Changes to a minibinder against a GAF domain protein

The surface covered by the binder ran across a helix of the target, the neighbouring strands and the loops beside them, and mixed aromatic and aliphatic side chains with charged ones. The target was a GAF domain-containing protein from Alphaproteobacteria, possibly a single domain of it. All structures and reported effects came from computation, and none was measured.

Target sequence: MITVDSLDRMAASHAQAGQPKATLAMLAEILAAEPGYRLFTVLLHDPARNEIRRAFSSRPAEYPVGGAKPITDSPWMEQVLRRGEPYIGRDRHDIRTVFFDYELIWSLGCESVLNLPVRWNGQVIATLNLLHEAHWYDDTVPERFVTLAQLAAPALLSLQGK

Starting binder, 79 residues: MNLDDMSEEELEELFEAVLEAAQENPEKAKEAVKAMIAIVKKLKEKGADPVSLRRFLSIIFWEAPPEPPDPEEVREILS

In silico complex, binder last:
Amino acid sequence: MITVDSLDRMAASHAQAGQPKATLAMLAEILAAEPGYRLFTVLLHDPARNEIRRAFSSRPAEYPVGGAKPITDSPWMEQVLRRGEPYIGRDRHDIRTVFFDYELIWSLGCESVLNLPVRWNGQVIATLNLLHEAHWYDDTVPERFVTLAQLAAPALLSLQGK
Amino acid sequence: MNLDDMSEEELEELFEAVLEAAQENPEKAKEAVKAMIAIVKKLKEKGADPVSLRRFLSIIFWEAPPEPPDPEEVREILS
């Protein structure tokens, strides 16, 4: 379970100036401590345009924000973006089968992934994407962090209203 | 265009120009991706650091048209 202190810090970040950056930075800080990551990104989902776009990156020198990419039909898109269900890729092979940029992911030392959808008004509005060494994320992690992920919604909605 | 004669700055400017042209003319996306990969390979030869090389590859994956670059070319650049 995520701690009450972490949830309080996330909620308190909403009051800080400099949104949405302040809330996304707090989210990245909390997630870095637990469950940990080598790379954390936020992808915004625009269902009206059928696109995704990177809005936050913990490694902006290599994985900068920007760029809208069309969503193609895939089991991942159906699971995460349509059904709003988390995805866990446990090793290099899982990443290779799902992500078109797998060579770049591997080059950062990332061999597992957790995708947490954030939902609002019946739709997935974004995914939180954590990447780390092989077998870093297990089946207990999504439930432990769903509340924290949902607290990102005000920041994510702000990015979509631009 | 002879990439061997270009400075790193000129190569980066060319990369951005090819990207912009590809975004304006998607039917030439395959040619554009190949050209951008060739530019990144030249940047590596001229000593661009690995962080910069990863950045250019990320841009190709996420800002060029949907056809991804050849994974063997990507691996060579990152090696």

The binder met the target through its third and fourth helices and the loop between them. Each mutant was made from and compared with the reference, meaning the best design up to that point.

Mutant 1. When R75H+L78E was introduced into the starting design, predicted binding was greatly weakened. In the binder's fourth helix, Arg75 had formed a salt bridge with target Glu103, and Leu78 had rested against target Glu103, Leu104 and Ser107. The mutant could not be placed reliably, so its contacts were unknown. Removing a positive charge and adding a negative one beside Glu103 was plausibly unfavorable, but the two changes were not separated.

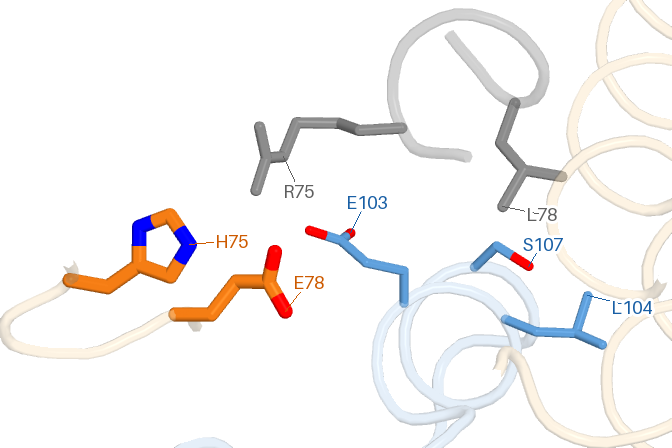
R75H+L78E laid onto the earlier design's pose, with old side chains in gray, new ones in orange, and target Glu103, Leu104 and Ser107 in blue. Only one of the repeated predictions is pictured each time, with dashes for its possible hydrogen bonds; the description keeps to bonds found in a majority of the models.

Mutant 2. The L78Y mutant, set against the reference, was predicted to be a much weaker binder. Again no trustworthy pose emerged. Neither tyrosine nor the earlier glutamate had worked in place of binder Leu78, which suggested that this spot on the target helix suited a nonpolar side chain of moderate size.

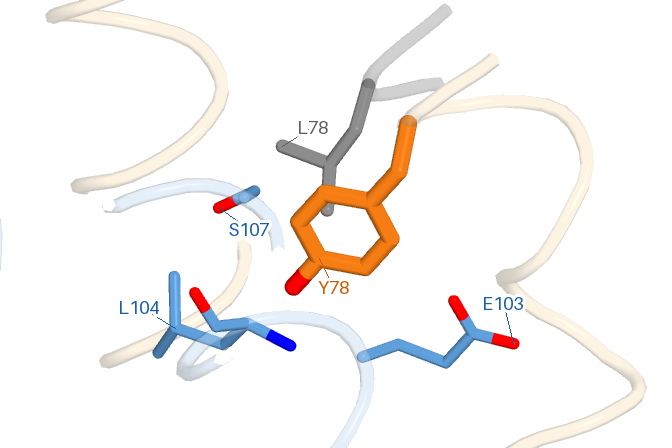
L78Y beside target Glu103, Leu104 and Ser107.

Mutant 3. With A64L+P66T, computed binding went up. Both changes lay in the binder's connecting loop. Ala64 had made no consistent contact, whereas Leu64 formed a backbone hydrogen bond to target Lys69, and position 66 grazed that lysine before and after. Elsewhere, binder Arg54 gained a salt bridge with target Glu62, and binder Leu78 lost contact with target Leu104. The loop may have settled better against the target strand, though neither change could be credited alone. Both were carried forward.

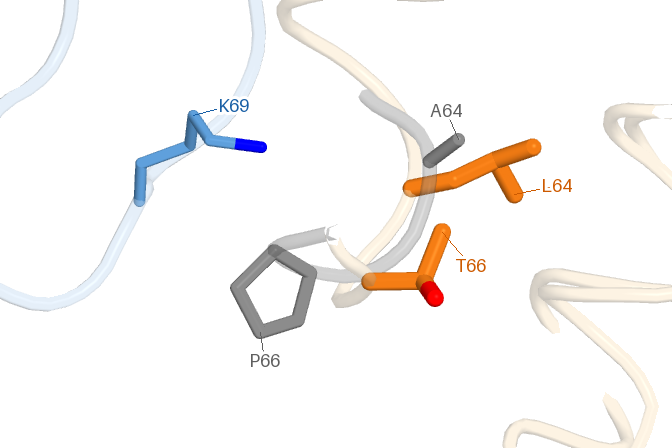
A64L+P66T with target Lys69.

Mutant 4. Introducing F61M into the new reference improved predicted binding. Phe61, in the binder's third helix, had lain against target Phe100, Asp101 and Leu104, with a backbone hydrogen bond to target Lys69. Met61 kept all of these except Leu104, which binder Leu78 now reached again, and binder Pro71 came to rest on target Tyr102. A flexible chain in place of a rigid ring may have let the fourth helix seat better. This mutant became the reference.

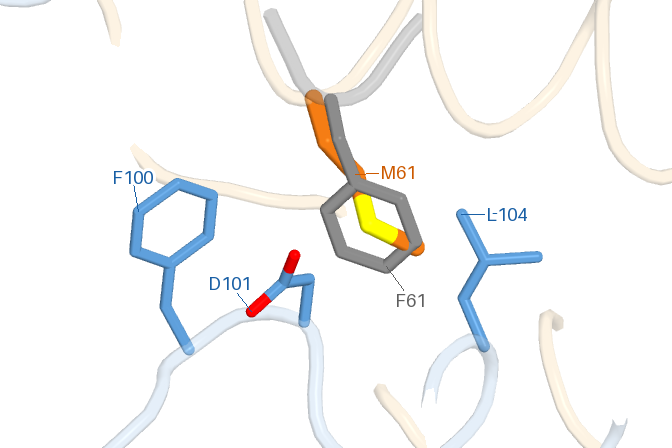
F61M among target Phe100, Asp101 and Leu104.

Mutant 5. The S52L mutant was modelled as about equivalent to the reference. Position 52, in the binder's third helix, had no lasting contact with the target as either serine or leucine. Binder Arg54 lost its salt bridge to target Glu62 but also its proximity to the like-charged target Arg59. The change was not kept.

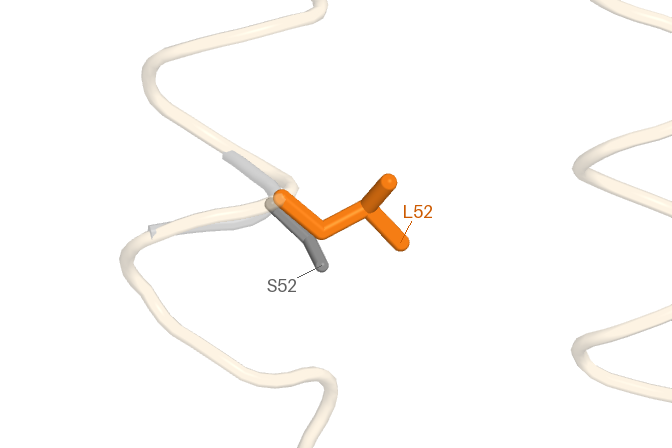
S52L, with no target residue near enough to be drawn.

Mutant 6. With P71K+R75N, predicted binding went down. In the binder's fourth helix, Lys71 gave up the proline's contact with target Tyr102 and brought a positive charge near target Arg96. Asn75 only brushed target Glu103, against which the longer arginine had lain. Binder Arg54 also lost its hydrogen bond to the backbone of target Ser107. Charge repulsion and poorer packing could both have contributed.

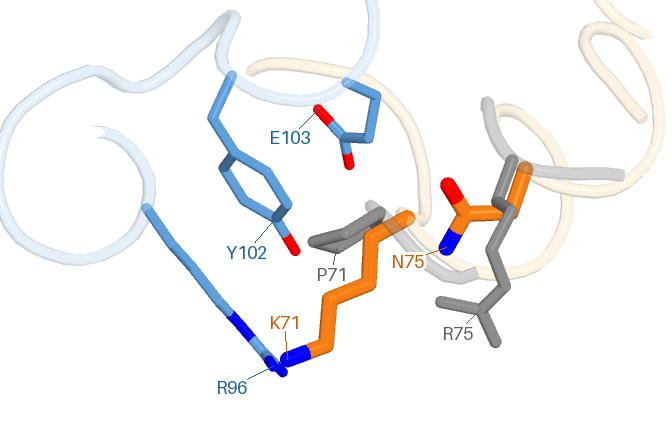
P71K+R75N with target Arg96, Tyr102 and Glu103.

Mutant 7. When P71L was introduced, modelled binding was sharply weakened. Leu71 still touched target Tyr102, as the proline had, while binder Trp62 lost contact with target Ile52. These small shifts did not explain so large a drop. Since both mutants lacking Pro71 fared worse, its ring may have mattered for shaping the start of the fourth helix.

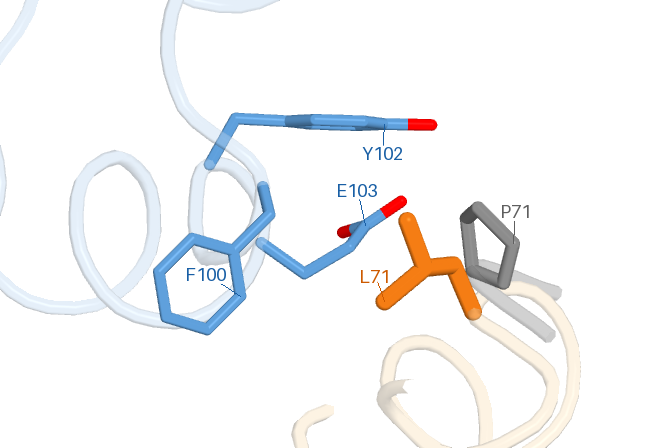
P71L near target Phe100, Tyr102 and Glu103.

Mutant 8. The R54Q+R75Y mutant was predicted to bind far more weakly than the reference. Arg54, in the binder's third helix, had lain against target Leu104 and Leu108, paired with target Glu62, and hydrogen bonded to the side chain and backbone of target Ser107. Binder Arg75 had leaned on target Glu103. With both arginines replaced, the binder's position was too uncertain to show new contacts, and the loss could not be divided between the changes.

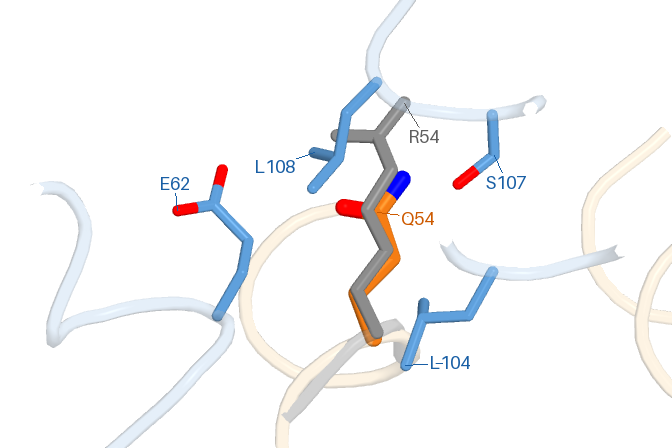
R54Q laid onto the earlier design's pose, with target Glu62, Leu104, Ser107 and Leu108.

Mutant 9. With W62Y, computed binding fell. Trp62, in the binder's third helix, had nestled among target Leu43, Ile52, Arg54, Lys69 and Phe100 and hydrogen bonded to target Asp101. Tyr62 kept a hydrogen bond to Asp101 and still met the target's Arg54 and Phe100, but no longer reached Leu43, Ile52 or Lys69. The smaller ring apparently left the nonpolar part of this pocket underfilled.

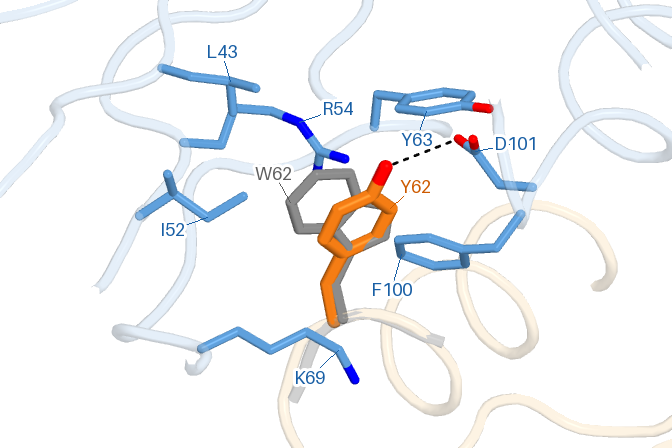
W62Y among target Leu43, Ile52, Arg54, Tyr63, Lys69, Phe100 and Asp101.

Mutant 10. Placing S58I in the reference greatly weakened predicted binding. Ser58, in the binder's third helix, had only skimmed target Arg54, Glu62, Tyr63, Pro64 and Leu104. Ile58 pressed against the last three, while binder Arg54 lost its salt bridge with target Glu62 and its contact with target Leu104. The branched side chain probably crowded a tight space and disturbed the nearby arginine.

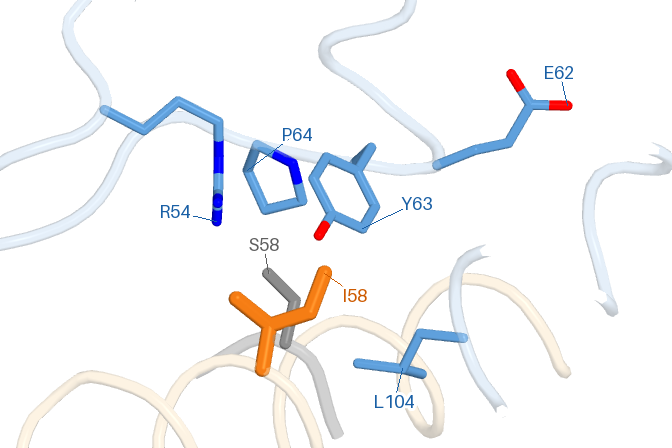
S58I with target Arg54, Glu62, Tyr63, Pro64 and Leu104.

Mutant 11. The M61V+V74L mutant was a weaker binder than the reference in the prediction. Binder Val61 retained the backbone hydrogen bond to target Lys69 and the contact with Phe100, but touched Leu104 instead of Asp101. Leu74, in the binder's fourth helix, met target Glu103 as valine had. Binder Arg54 lost its hydrogen bonds to target Ser107 and its contact with Leu104, a possible cause that could not be traced to either change alone.

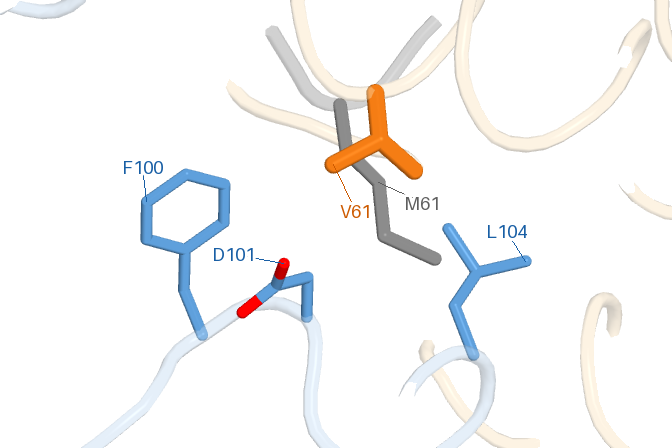
M61V beside target Phe100, Asp101 and Leu104.

Mutant 12. With E63D, predicted binding stayed about where it was. Glu63, in the binder's loop, had lightly touched target Gly67, and Asp63 lightly touched Gly66 and Gly67. Binder Leu78 lost contact with target Ser107 at no evident cost. The length of this peripheral acidic side chain seemed to matter little, and the reference was retained.

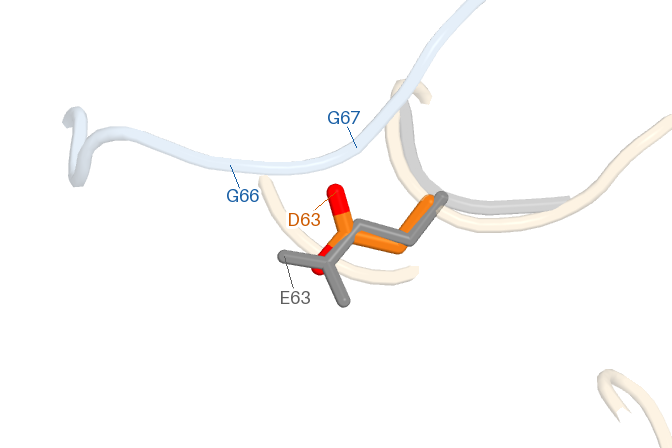
E63D near target Gly66 and Gly67.

Mutant 13. When E8I was introduced, computed binding was essentially unchanged. Position 8, in the binder's first helix, engaged the target with neither side chain. The salt bridge from binder Arg54 to target Glu62 disappeared, as in mutant 5, suggesting that this pairing alone was not decisive. The change was not adopted.

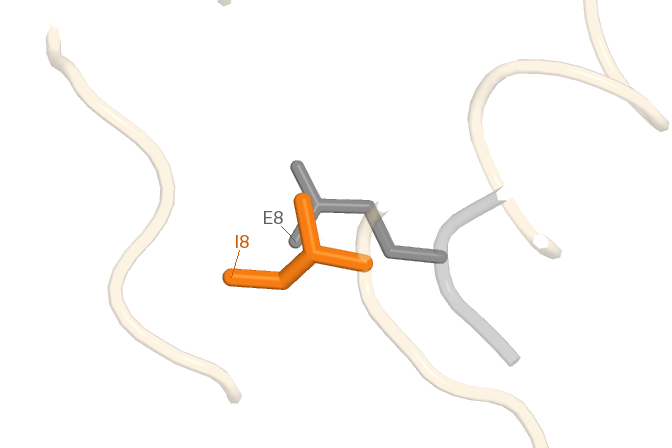
E8I, with no target residue close enough to be shown.

Mutant 14. The K30E mutant was predicted to bind about as well as the reference. The charge reversal lay in the binder's second helix, with no stable target contact before or after. Binder Leu57 picked up a contact with target Leu104 without apparent benefit, and the reference stood.

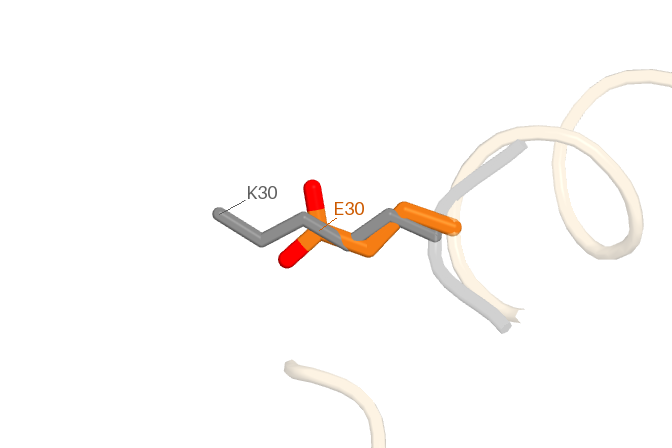
K30E, with no target residue within drawing range.

Mutant 15. With R54Q alone, predicted binding dropped steeply. No dependable pose was found, so this change was enough to cause a loss like that of mutant 8. Glutamine is shorter than arginine and uncharged, and presumably could not span target Glu62, Leu104 and Leu108 while hydrogen bonding to Ser107.

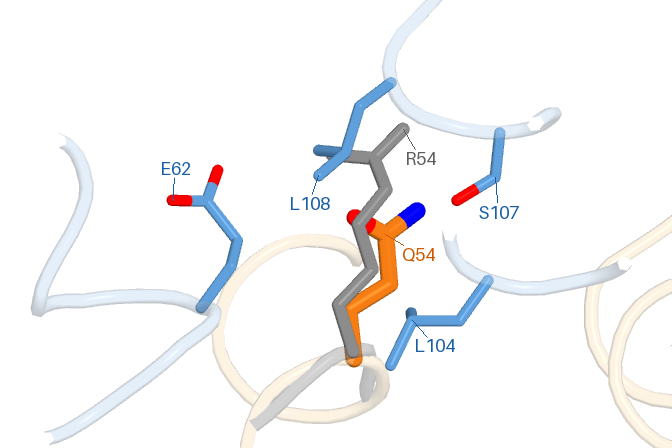
R54Q laid onto the earlier design's pose, beside target Glu62, Leu104, Ser107 and Leu108.

Mutant 16. When E63N+V74R was introduced, modelled binding was weakened. Binder Asn63 stayed in glancing contact with target Gly67 and also brushed Gly66. Binder Arg74 kept the valine's contact with target Glu103, adding a salt bridge to it and a hydrogen bond to the backbone of target Phe100. However, binder Pro71 left target Tyr102, and binder Arg75 left Glu103 and approached the like-charged target Arg96. The new bonds may have come at the neighbours' expense, although neither change was tested alone.

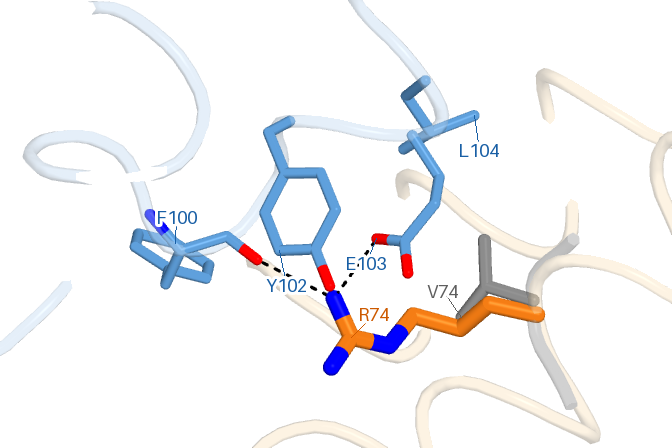
V74R with target Phe100, Tyr102, Glu103 and Leu104.

The best design overall was mutant 4, carrying F61M+A64L+P66T. It was predicted to bind better than the starting design, and its interface was modelled with confidence.

Final sequence: MNLDDMSEEELEELFEAVLEAAQENPEKAKEAVKAMIAIVKKLKEKGADPVSLRRFLSIIMWELPTEPPDPEEVREILS

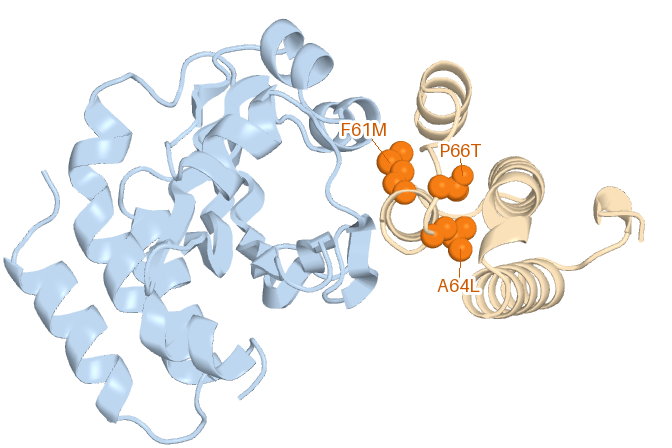
The final complex, with the target in pale blue, the binder in pale orange and the side chains that differ from the start as orange spheres.

The predictions favored an interface built on the binder's third helix. They called for arginine at 54 to reach target Glu62, Leu104, Ser107 and Leu108, and tryptophan at 62 to fill the pocket by target Leu43, Ile52 and Phe100 while bonding to Asp101. A small serine was preferred at 58, and flexible methionine over phenylalanine at 61. In the loop, Leu64 and Thr66 were favored as a pair, and in the final model both made backbone hydrogen bonds to target Lys69. The fourth helix did best with Pro71 on target Tyr102, Val74 and Arg75 against target Glu103, and Leu78 against target Leu104 and Ser107, though 74 and 75 were only changed in combinations.

The predictions argued against glutamine at binder position 54, branched bulk at 58, a smaller ring at 62, replacing Pro71 and tyrosine at 78. Less certainly, they disfavored positive charge near target Arg96 and negative charge near target Glu103. The changes tried at binder positions 8, 30 and 52, and the shorter acid at 63, made little predicted difference.